Scientist: The target is cytidylate kinase from the Terrabacteria group.

Target sequence: MAKIIIISGDLASGKSVLAKKLSRHYQIPYFSKAKFKEILGEKIEFEGIDQNKSISRSSYDLLTHVAWRFAQVKGSVILEANFHEAQLEQIKKDCEFMDHKVDLIYLTGDLDVLFERFLYREHYENRHPVHLTHPLRSLEEFENYILKLRNEREILPRKMLDTTNCDQEMIFEKALKLIGSLD

Starting minibinder sequence: MELLPVRIIMEKLPDGRLALTYEYEYKEKKEIVKFHVIFYPDNSLEFYVEENGEQKLVGEGKIEAKSVREQARIAEKLIKKFIEKGGKGKIKIN

Here is the predicted structure of the unmutated complex.
Amino acid sequence: MAKIIIISGDLASGKSVLAKKLSRHYQIPYFSKAKFKEILGEKIEFEGIDQNKSISRSSYDLLTHVAWRFAQVKGSVILEANFHEAQLEQIKKDCEFMDHKVDLIYLTGDLDVLFERFLYREHYENRHPVHLTHPLRSLEEFENYILKLRNEREILPRKMLDTTNCDQEMIFEKALKLIGSLD
Amino acid sequence: MELLPVRIIMEKLPDGRLALTYEYEYKEKKEIVKFHVIFYPDNSLEFYVEENGEQKLVGEGKIEAKSVREQARIAEKLIKKFIEKGGKGKIKIN
Repeated sequence: MAKIIIISGDLASGKSVLAKKLSRHYQIPYFSKAKFKEILGEKIEFEGIDQNKSISRSSYDLLTHVAWRFAQVKGSVILEANFHEAQLEQIKKDCEFMDHKVDLIYLTGDLDVLFERFLYREHYENRHPVHLTHPLRSLEEFENYILKLRNEREILPRKMLDTTNCDQEMIFEKALKLIGSLD
Repeated sequence: MELLPVRIIMEKLPDGRLALTYEYEYKEKKEIVKFHVIFYPDNSLEFYVEENGEQKLVGEGKIEAKSVREQARIAEKLIKKFIEKGGKGKIKIN
């Protein structure tokens, strides 16, 4: 059954790698908030927090528009973003209107494990400057950020996927079981 | 009297294992004192104070700390103890 697949979850939980693997497996496109931010940030001059927030909001609007267009044609697409309640309500309404399915996979993990992955990513992986405007200086700041999203109201039911003791291939295989066939 | 975390620095050693440095700032009157606590994968630890851009070793030893959470707690405790002793001498670790 064709559907929209949302990949959401904790920082450093492996959302991007999972989205890419799923896209290749199902032979459907994926779109990410991070990539839209990079595209906008390369073409639009920005400085400070206010302009970065505007780019972030625009990136969410682009993603919800993509969700709407796929719902209209009963198509399958992968959207990788930590959508907040307002965007999820819009996607839910659009899919209900078109009688189209949506799955939300929520990647999570042990906060200590995730923080170590986050530190490694920040030190040894290339990061686009548009993503570097809110440094997390301590474990406490990292935890507060993750818990804030975890505690948001579940507009769409979350299919939880614990990544604590999983490599990328295990995460992918678990996600396939949660999503099933798109045929 | 305010001790604030600044950042956590990760360094890959020649053998591929990771060392983590916990940086703190302490502000007293007009002066800012910086602290660096380094945890090595062999369970060794080095504790430095930084003044005027120069780092001075003020503590060293061995301590097992398996997680970033545990290392951060130990680093903060060592710094607070050093400050409570008036910021003088070396601190014995373990």

Colleague: Every structure and every effect on binding here comes from computation, not experiment.

Scientist: What happens in the first trial, Met10 to Ile in the binder's first strand?

Colleague: Computed binding goes down, so the starting design remains the current lead. Met10 rests against the target's Leu119, Tyr120, His123 and Tyr124, with backbone hydrogen bonds to His123 and Tyr124. The variant cannot be placed reliably. Perhaps the shorter, branched isoleucine fits this patch less well in the starting arrangement.

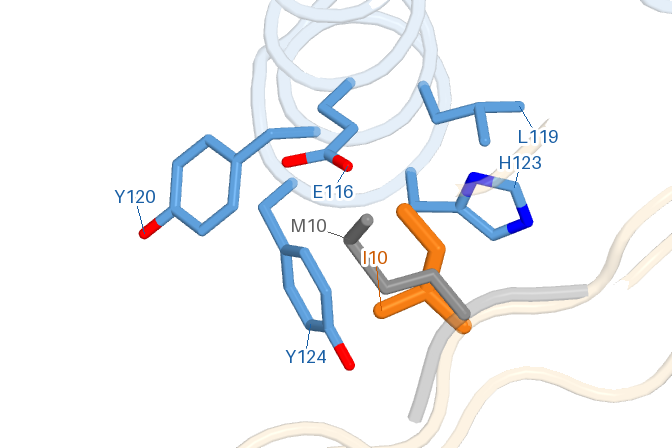
Met10 to Ile is overlaid on the earlier pose, with the old side chain gray, the new one orange, and target residues including Leu119, Tyr120, His123 and Tyr124 blue. Only one of the repeated predictions is pictured each time, with dashes for its possible hydrogen bonds; the text goes by what most predictions agree on, which may be fewer bonds.

Scientist: What about Met10 to Ile together with Ile9 to Tyr beside it and Ile32 to Pro in the third strand?

Colleague: Computed binding goes up, and all three edits enter the current lead. Where Ile9 only grazes the target's His123, Tyr9 lies against Glu122 and His123. Ile10 keeps just Leu119 and Tyr120, and position 32 has no lasting contact. The binder's Arg7, Ile8 and Glu11 gain contacts, while Pro5 and Lys12 lose some. The broad tyrosine ring may compensate for isoleucine's shorter reach, but its effect is not isolated.

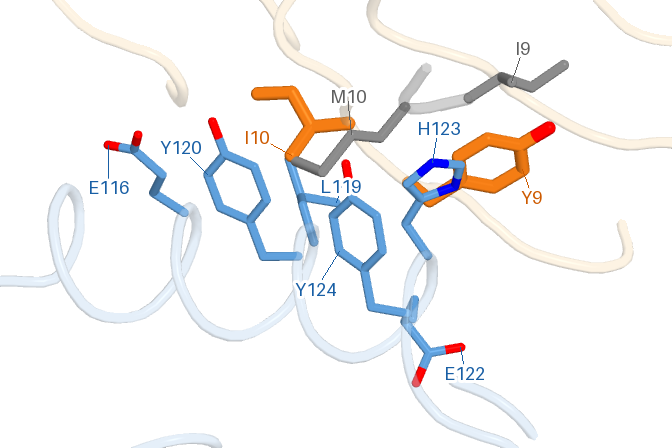
Met10 to Ile and Ile9 to Tyr are shown with target residues including Leu119, Tyr120, Glu122 and His123.

Scientist: How do Val6 to Gln and Ile10 to Asp in the first strand fare with Ala72 to Tyr in the helix?

Colleague: They bring computed binding down and are dropped. Asp10 hydrogen-bonds to the target's His123 but gives up packing against Leu119 and Tyr120. Tyr72 adds contact with Leu119, and Gln6 stays marginal. The binder's Arg7 and Ile8 also lose contacts, although Leu4 reaches the target's Glu141. A charge may suit the hydrophobic patch at position 10 poorly, though any of the edits could contribute.

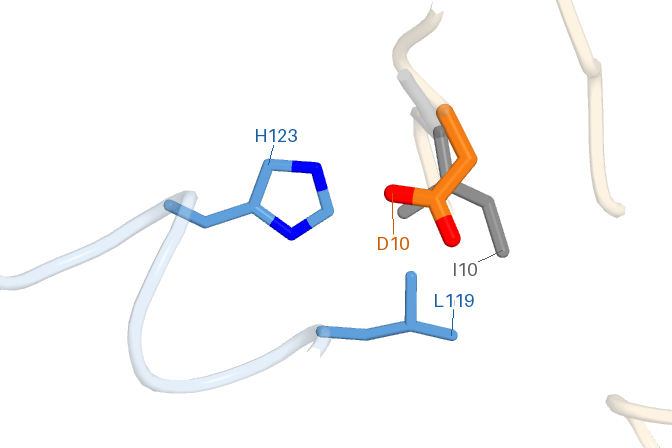
Ile10 to Asp appears beside target Leu119 and His123, with the old binder overlaid on the new pose.

Scientist: What does Gln55 to Arg do in the binder's fifth strand?

Colleague: Computed binding drops sharply, so Gln55 stays. The glutamine has no persistent contact with the target, and the variant has no dependable pose. The contacts do not explain this loss.

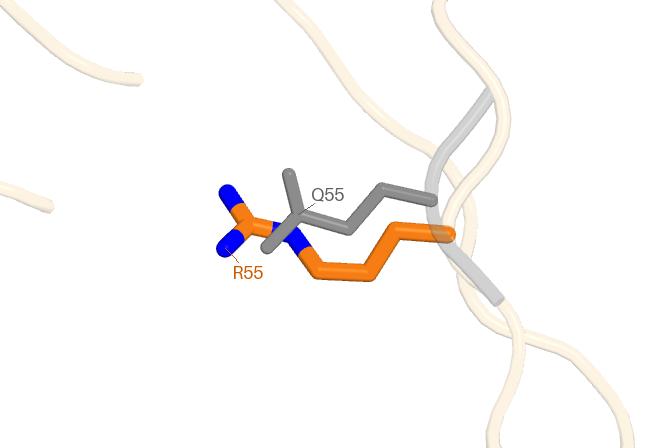
Gln55 to Arg is overlaid on the earlier pose, with no target residue near enough to draw.

Scientist: And Lys85 to Asn, in the binder's helix?

Colleague: Computed binding goes up, and Asn85 joins the current lead. Neither residue touches the target steadily, so the contacts offer no reason for the gain.

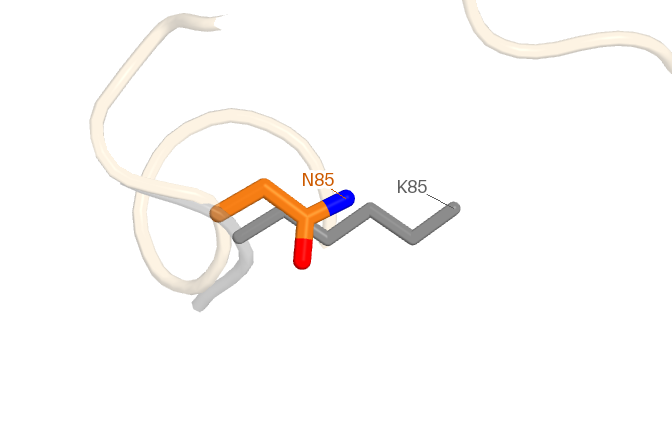
Lys85 to Asn is shown with no target residue in drawing range.

Scientist: What comes of Pro5 to Ser and Ile10 to Arg in the first strand, plus Val68 to Ile in the helix?

Colleague: Computed binding goes far down, and none is kept. In the current lead, Pro5 meets the target's Arg137, Ile10 covers Leu119 and Tyr120, and Val68 sits against Phe115 and Glu116. No convincing complex emerges for the variant. A charge at position 10 is again a possible cause, but the edits cannot be separated here.

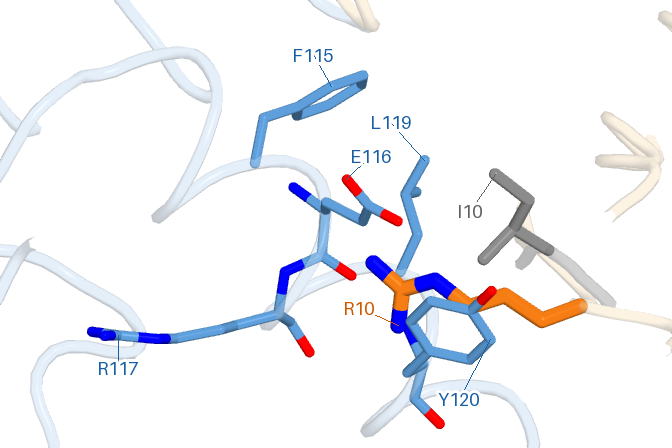
Ile10 to Arg is overlaid on the earlier pose near target Phe115, Glu116, Arg117, Leu119 and Tyr120.

Scientist: How does Gln55 to Arg fare now that the binder carries Asn85?

Colleague: It sends computed binding steeply down again and is discarded. As before, Gln55 has no steady target partner and the variant's placement is uncertain, leaving the cause open.

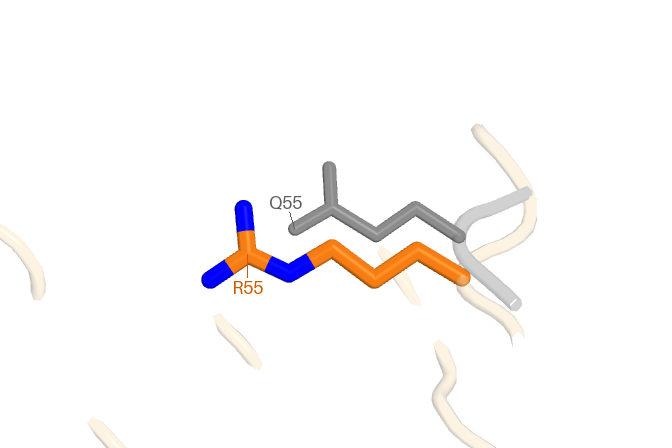
Gln55 to Arg is set onto the earlier pose, with no target residue close enough to show.

Scientist: What about Val68 to Ala, Arg73 to Tyr and Glu76 to Ser, all in the binder's helix?

Colleague: Computed binding falls a long way, so the current lead stands. Val68 contacts the target's Phe115 and Glu116, while Arg73 lies against Leu139 and forms a salt bridge with Glu143. Glu76 touches the target's Ser138 and hydrogen-bonds to the Leu139 backbone. The variant has no reliable pose, plausibly because it sheds hydrophobic bulk, a complementary charge and hydrogen-bonding reach at once.

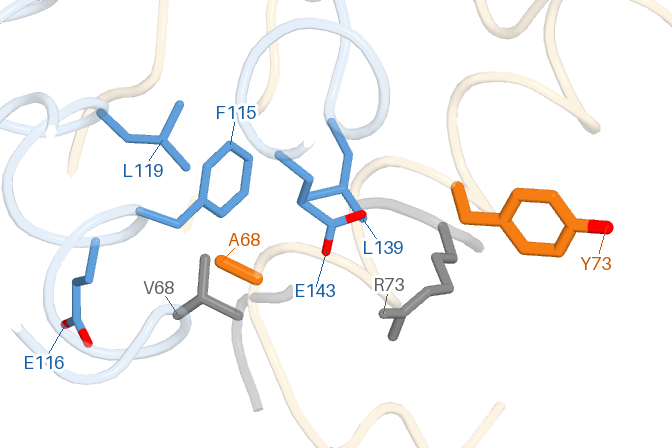
Val68 to Ala and Arg73 to Tyr are overlaid on the earlier pose near target Phe115, Glu116, Leu119, Leu139 and Glu143.

Scientist: What follows from Ile8 to Thr and Glu11 to Lys in the first strand, with Arg69 to Lys in the helix?

Colleague: A large drop in computed binding, and the edits are set aside. Ile8 normally meets the target's Leu119, Arg137 and Ser138, and Glu11 meets His123. Arg69 lies along the target's Leu111, Asp112, Phe115 and Leu139, forming salt bridges with Asp112 and Glu143. The variant cannot be positioned with confidence. Lysine keeps the charge at 69 but may not span those acids as arginine does, though the strand edits could matter as much.

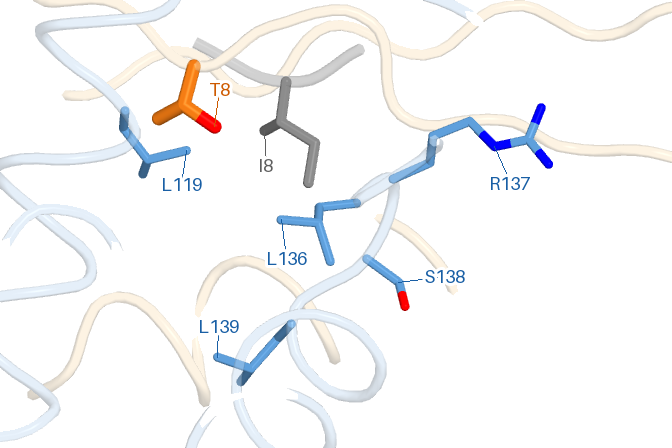
Ile8 to Thr is overlaid on the earlier pose beside target Leu119, Leu136, Arg137, Ser138 and Leu139.

Scientist: And Ser67 to Glu, in the loop just before the binder's helix?

Colleague: Computed binding goes down heavily, so Ser67 remains. The serine brushes the target's Asp112, whereas the variant adopts a different pose in which Glu67 has no lasting contact. Repulsion between the acidic side chains is a reasonable guess.

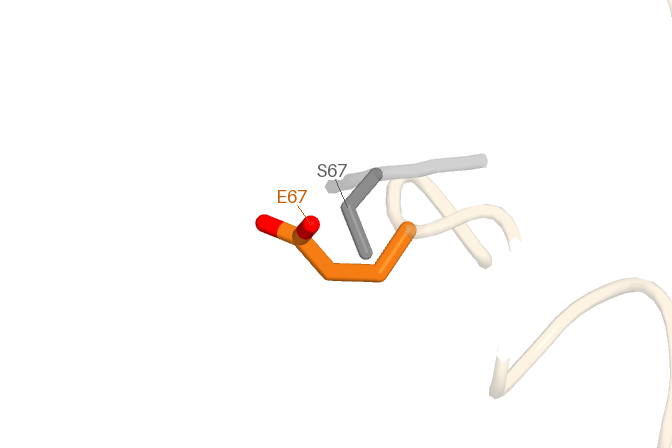
Ser67 to Glu is shown with the old binder overlaid on the new pose and no target residue in drawing range.

Scientist: What does the helix edit Val68 to Ile do on its own?

Colleague: It moves computed binding up and becomes part of the current lead. Valine contacts the target's Phe115 and Glu116, while isoleucine contacts Asp112, Phe115 and Leu119. The binder's Arg69 also gains a backbone hydrogen bond to Asp112. The extra carbon probably fills the hydrophobic space better, which suggests that the earlier loss with this edit involved its companions at positions 5 and 10.

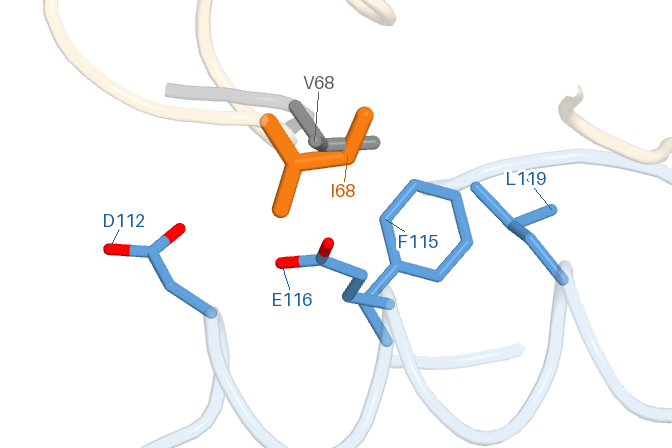
Val68 to Ile is shown with target Asp112, Phe115, Glu116 and Leu119.

Scientist: How about Val6 to Arg, Tyr9 to Phe and Glu11 to Asn, along the first strand?

Colleague: Together they push computed binding far down, and none carries forward. Beforehand, Tyr9 rests on the target's Glu122 and His123, Val6 skims Pro135 and Arg137, and Glu11 skims His123 and Tyr124. With no trustworthy pose afterward, it is unclear whether the lost hydroxyl or the altered charges matter more.

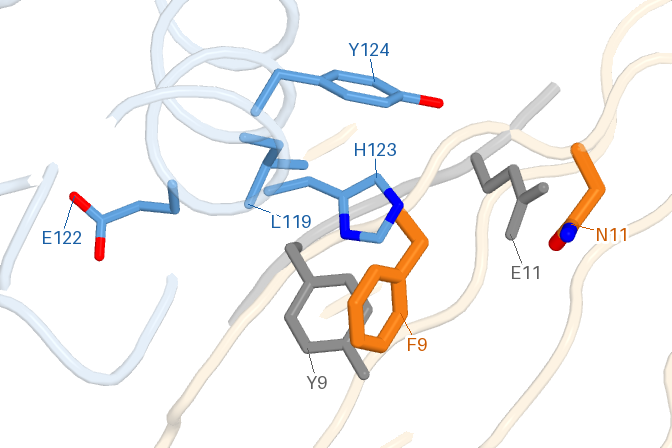
Tyr9 to Phe and Glu11 to Asn are overlaid on the earlier pose near target Leu119, Glu122, His123 and Tyr124.

Scientist: What does Gln55 to Arg do with Ile68 in the binder?

Colleague: Once more computed binding goes sharply down, and the current lead is unchanged. The variant lacks a credible placement, with no steady Gln55 contact whose loss would explain it.

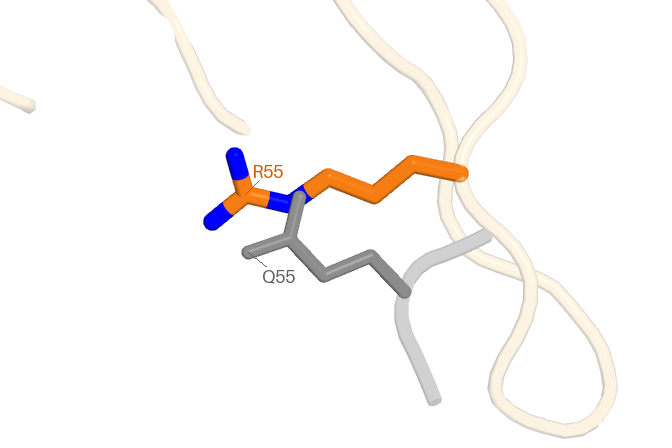
Gln55 to Arg is shown with no target residue near enough to include.

Scientist: And Glu76 to Ala, in the binder's helix?

Colleague: Computed binding drops steeply, so Glu76 is retained. Alanine loses both the contact with the target's Ser138 and the hydrogen bond to the Leu139 backbone. This single edit suggests that the target loop favors a side chain long enough to reach it and able to accept a hydrogen bond.

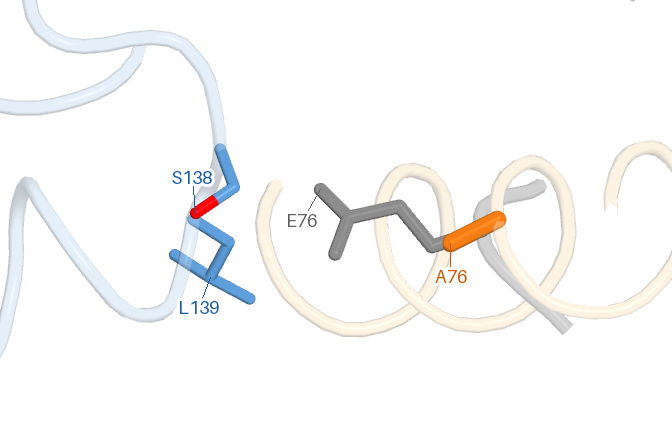
Glu76 to Ala is shown beside target Ser138 and Leu139.

Scientist: What happens with Arg69 to Leu, in the same helix?

Colleague: That takes computed binding far down, and Arg69 stays. Arginine combines packing against the target's Leu111, Phe115 and Leu139 with salt bridges to Asp112 and Glu143. The leucine variant has no dependable pose. Hydrophobic bulk alone apparently cannot replace a long side chain with a charged tip.

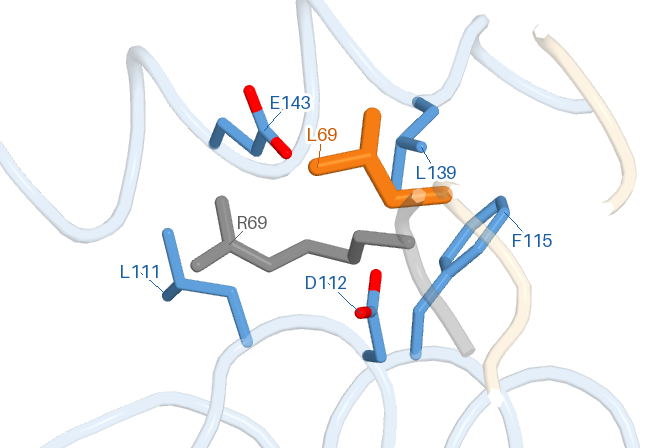
Arg69 to Leu is shown among target Leu111, Asp112, Phe115, Leu139 and Glu143.

Scientist: What about Glu28 to Asp and Gly89 to Ala in the binder's loops, with Glu31 to Ser in its third strand?

Colleague: Computed binding goes up, and the current lead takes all three. None of these positions touches the target steadily, before or after. Elsewhere, the binder's Arg7 gains the target's Pro135, Ile8 gains Phe118, and Ile10 forms a backbone-to-backbone hydrogen bond with Leu119. The binder's Lys12 loses its salt bridge to Glu116 and its contact with Tyr120. The benefit seems indirect and cannot be assigned to one edit.

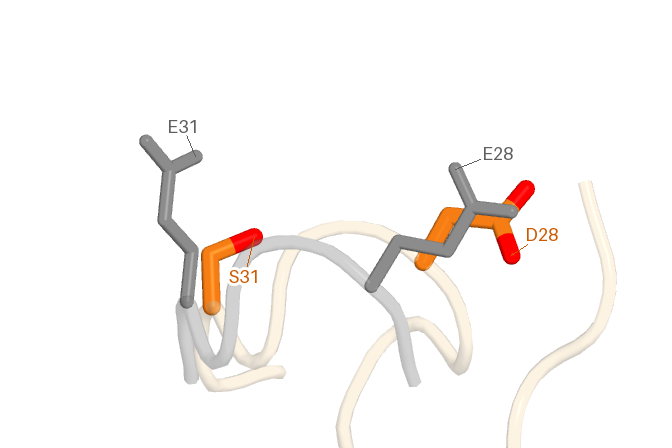
Glu28 to Asp and Glu31 to Ser are shown with no target residue in drawing range.

Scientist: How does Ile68 to Pro fare, at the start of the binder's helix?

Colleague: Computed binding goes down by a wide margin, so Ile68 is kept. Isoleucine fits against the target's Asp112, Phe115 and Leu119, while the proline variant cannot be placed reliably. Proline's compact ring may fail to fill that space, or may alter the local backbone.

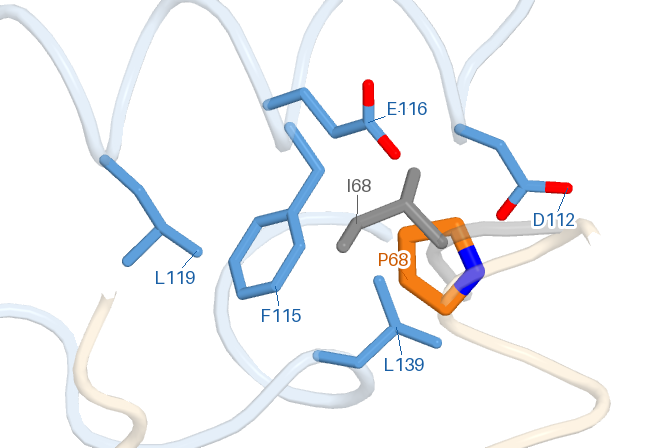
Ile68 to Pro is shown with target Asp112, Phe115, Glu116, Leu119 and Leu139.

Scientist: And Arg7 to Tyr and Ile8 to Met in the first strand, with Ala72 to Ser in the helix?

Colleague: Computed binding falls sharply, and the edits are dropped. Tyr7 merely grazes the target's Arg137, losing arginine's hydrogen bond to the Glu122 backbone and its contact with Pro135. Met8 trades the target's Phe118 for Arg137, and Ser72 still meets Phe115 and Leu139. The binder's Glu11, Lys12 and Leu20 also lose contacts. A loosened strand and a polar group on a hydrophobic patch could both contribute.

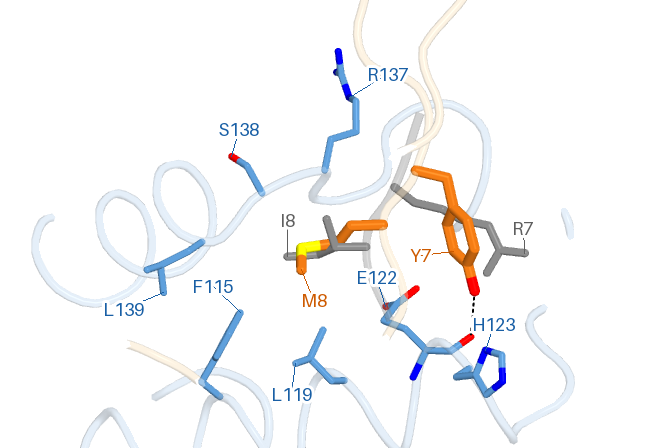
Ile8 to Met and Arg7 to Tyr are shown with target residues including Phe115, Leu119, Glu122, Arg137 and Ser138.

Scientist: Which design is best overall?

Colleague: The current lead, whose computed binding is far above the start's and whose interface is confidently predicted. It carries Ile9 to Tyr, Met10 to Ile, Glu28 to Asp, Glu31 to Ser, Ile32 to Pro, Val68 to Ile, Lys85 to Asn and Gly89 to Ala.

Final sequence: MELLPVRIYIEKLPDGRLALTYEYEYKDKKSPVKFHVIFYPDNSLEFYVEENGEQKLVGEGKIEAKSIREQARIAEKLIKKFIENGGKAKIKIN

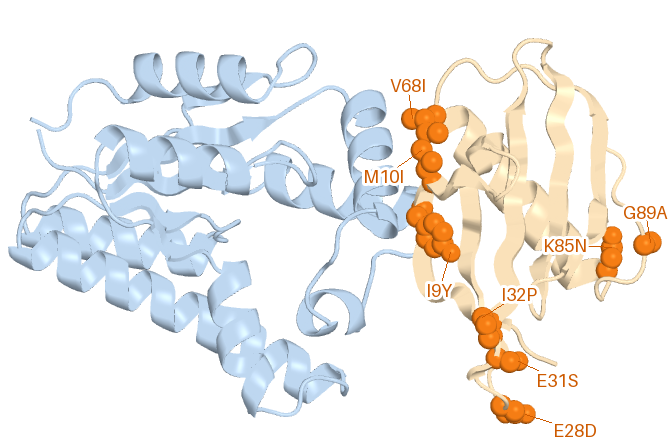
The final complex shows the target in pale blue and the binder in pale orange, with side chains that differ from the start as orange spheres.

Scientist: So what does this target want from a binder?

Colleague: The predictions favor hydrophobic cover over the target's Phe115, Phe118, Leu119, Tyr120 and Leu139, supplied by isoleucines at binder positions 8, 10 and 68, with Leu20 and a small Ala72. Beside that patch, the binder's aromatic Tyr9 lies against the target's Glu122 and His123.

They also favor long, charged binder side chains around it: Arg69 pairing with the target's Asp112 and Glu143, Arg73 pairing with Glu143, and Arg7 and Glu76 reaching the backbones of Glu122 and Leu139, respectively. Single edits support Ile68, Arg69 and Glu76 most directly. Context matters too, since Ile10 lowers computed binding alone yet belongs to a combination that raises it.

The predictions argue against glutamate at binder position 67, proline at 68, leucine at 69, alanine at 76 and, less certainly, a charge at 10. They also consistently disfavor arginine at 55, even though that position has no steady contact with the target.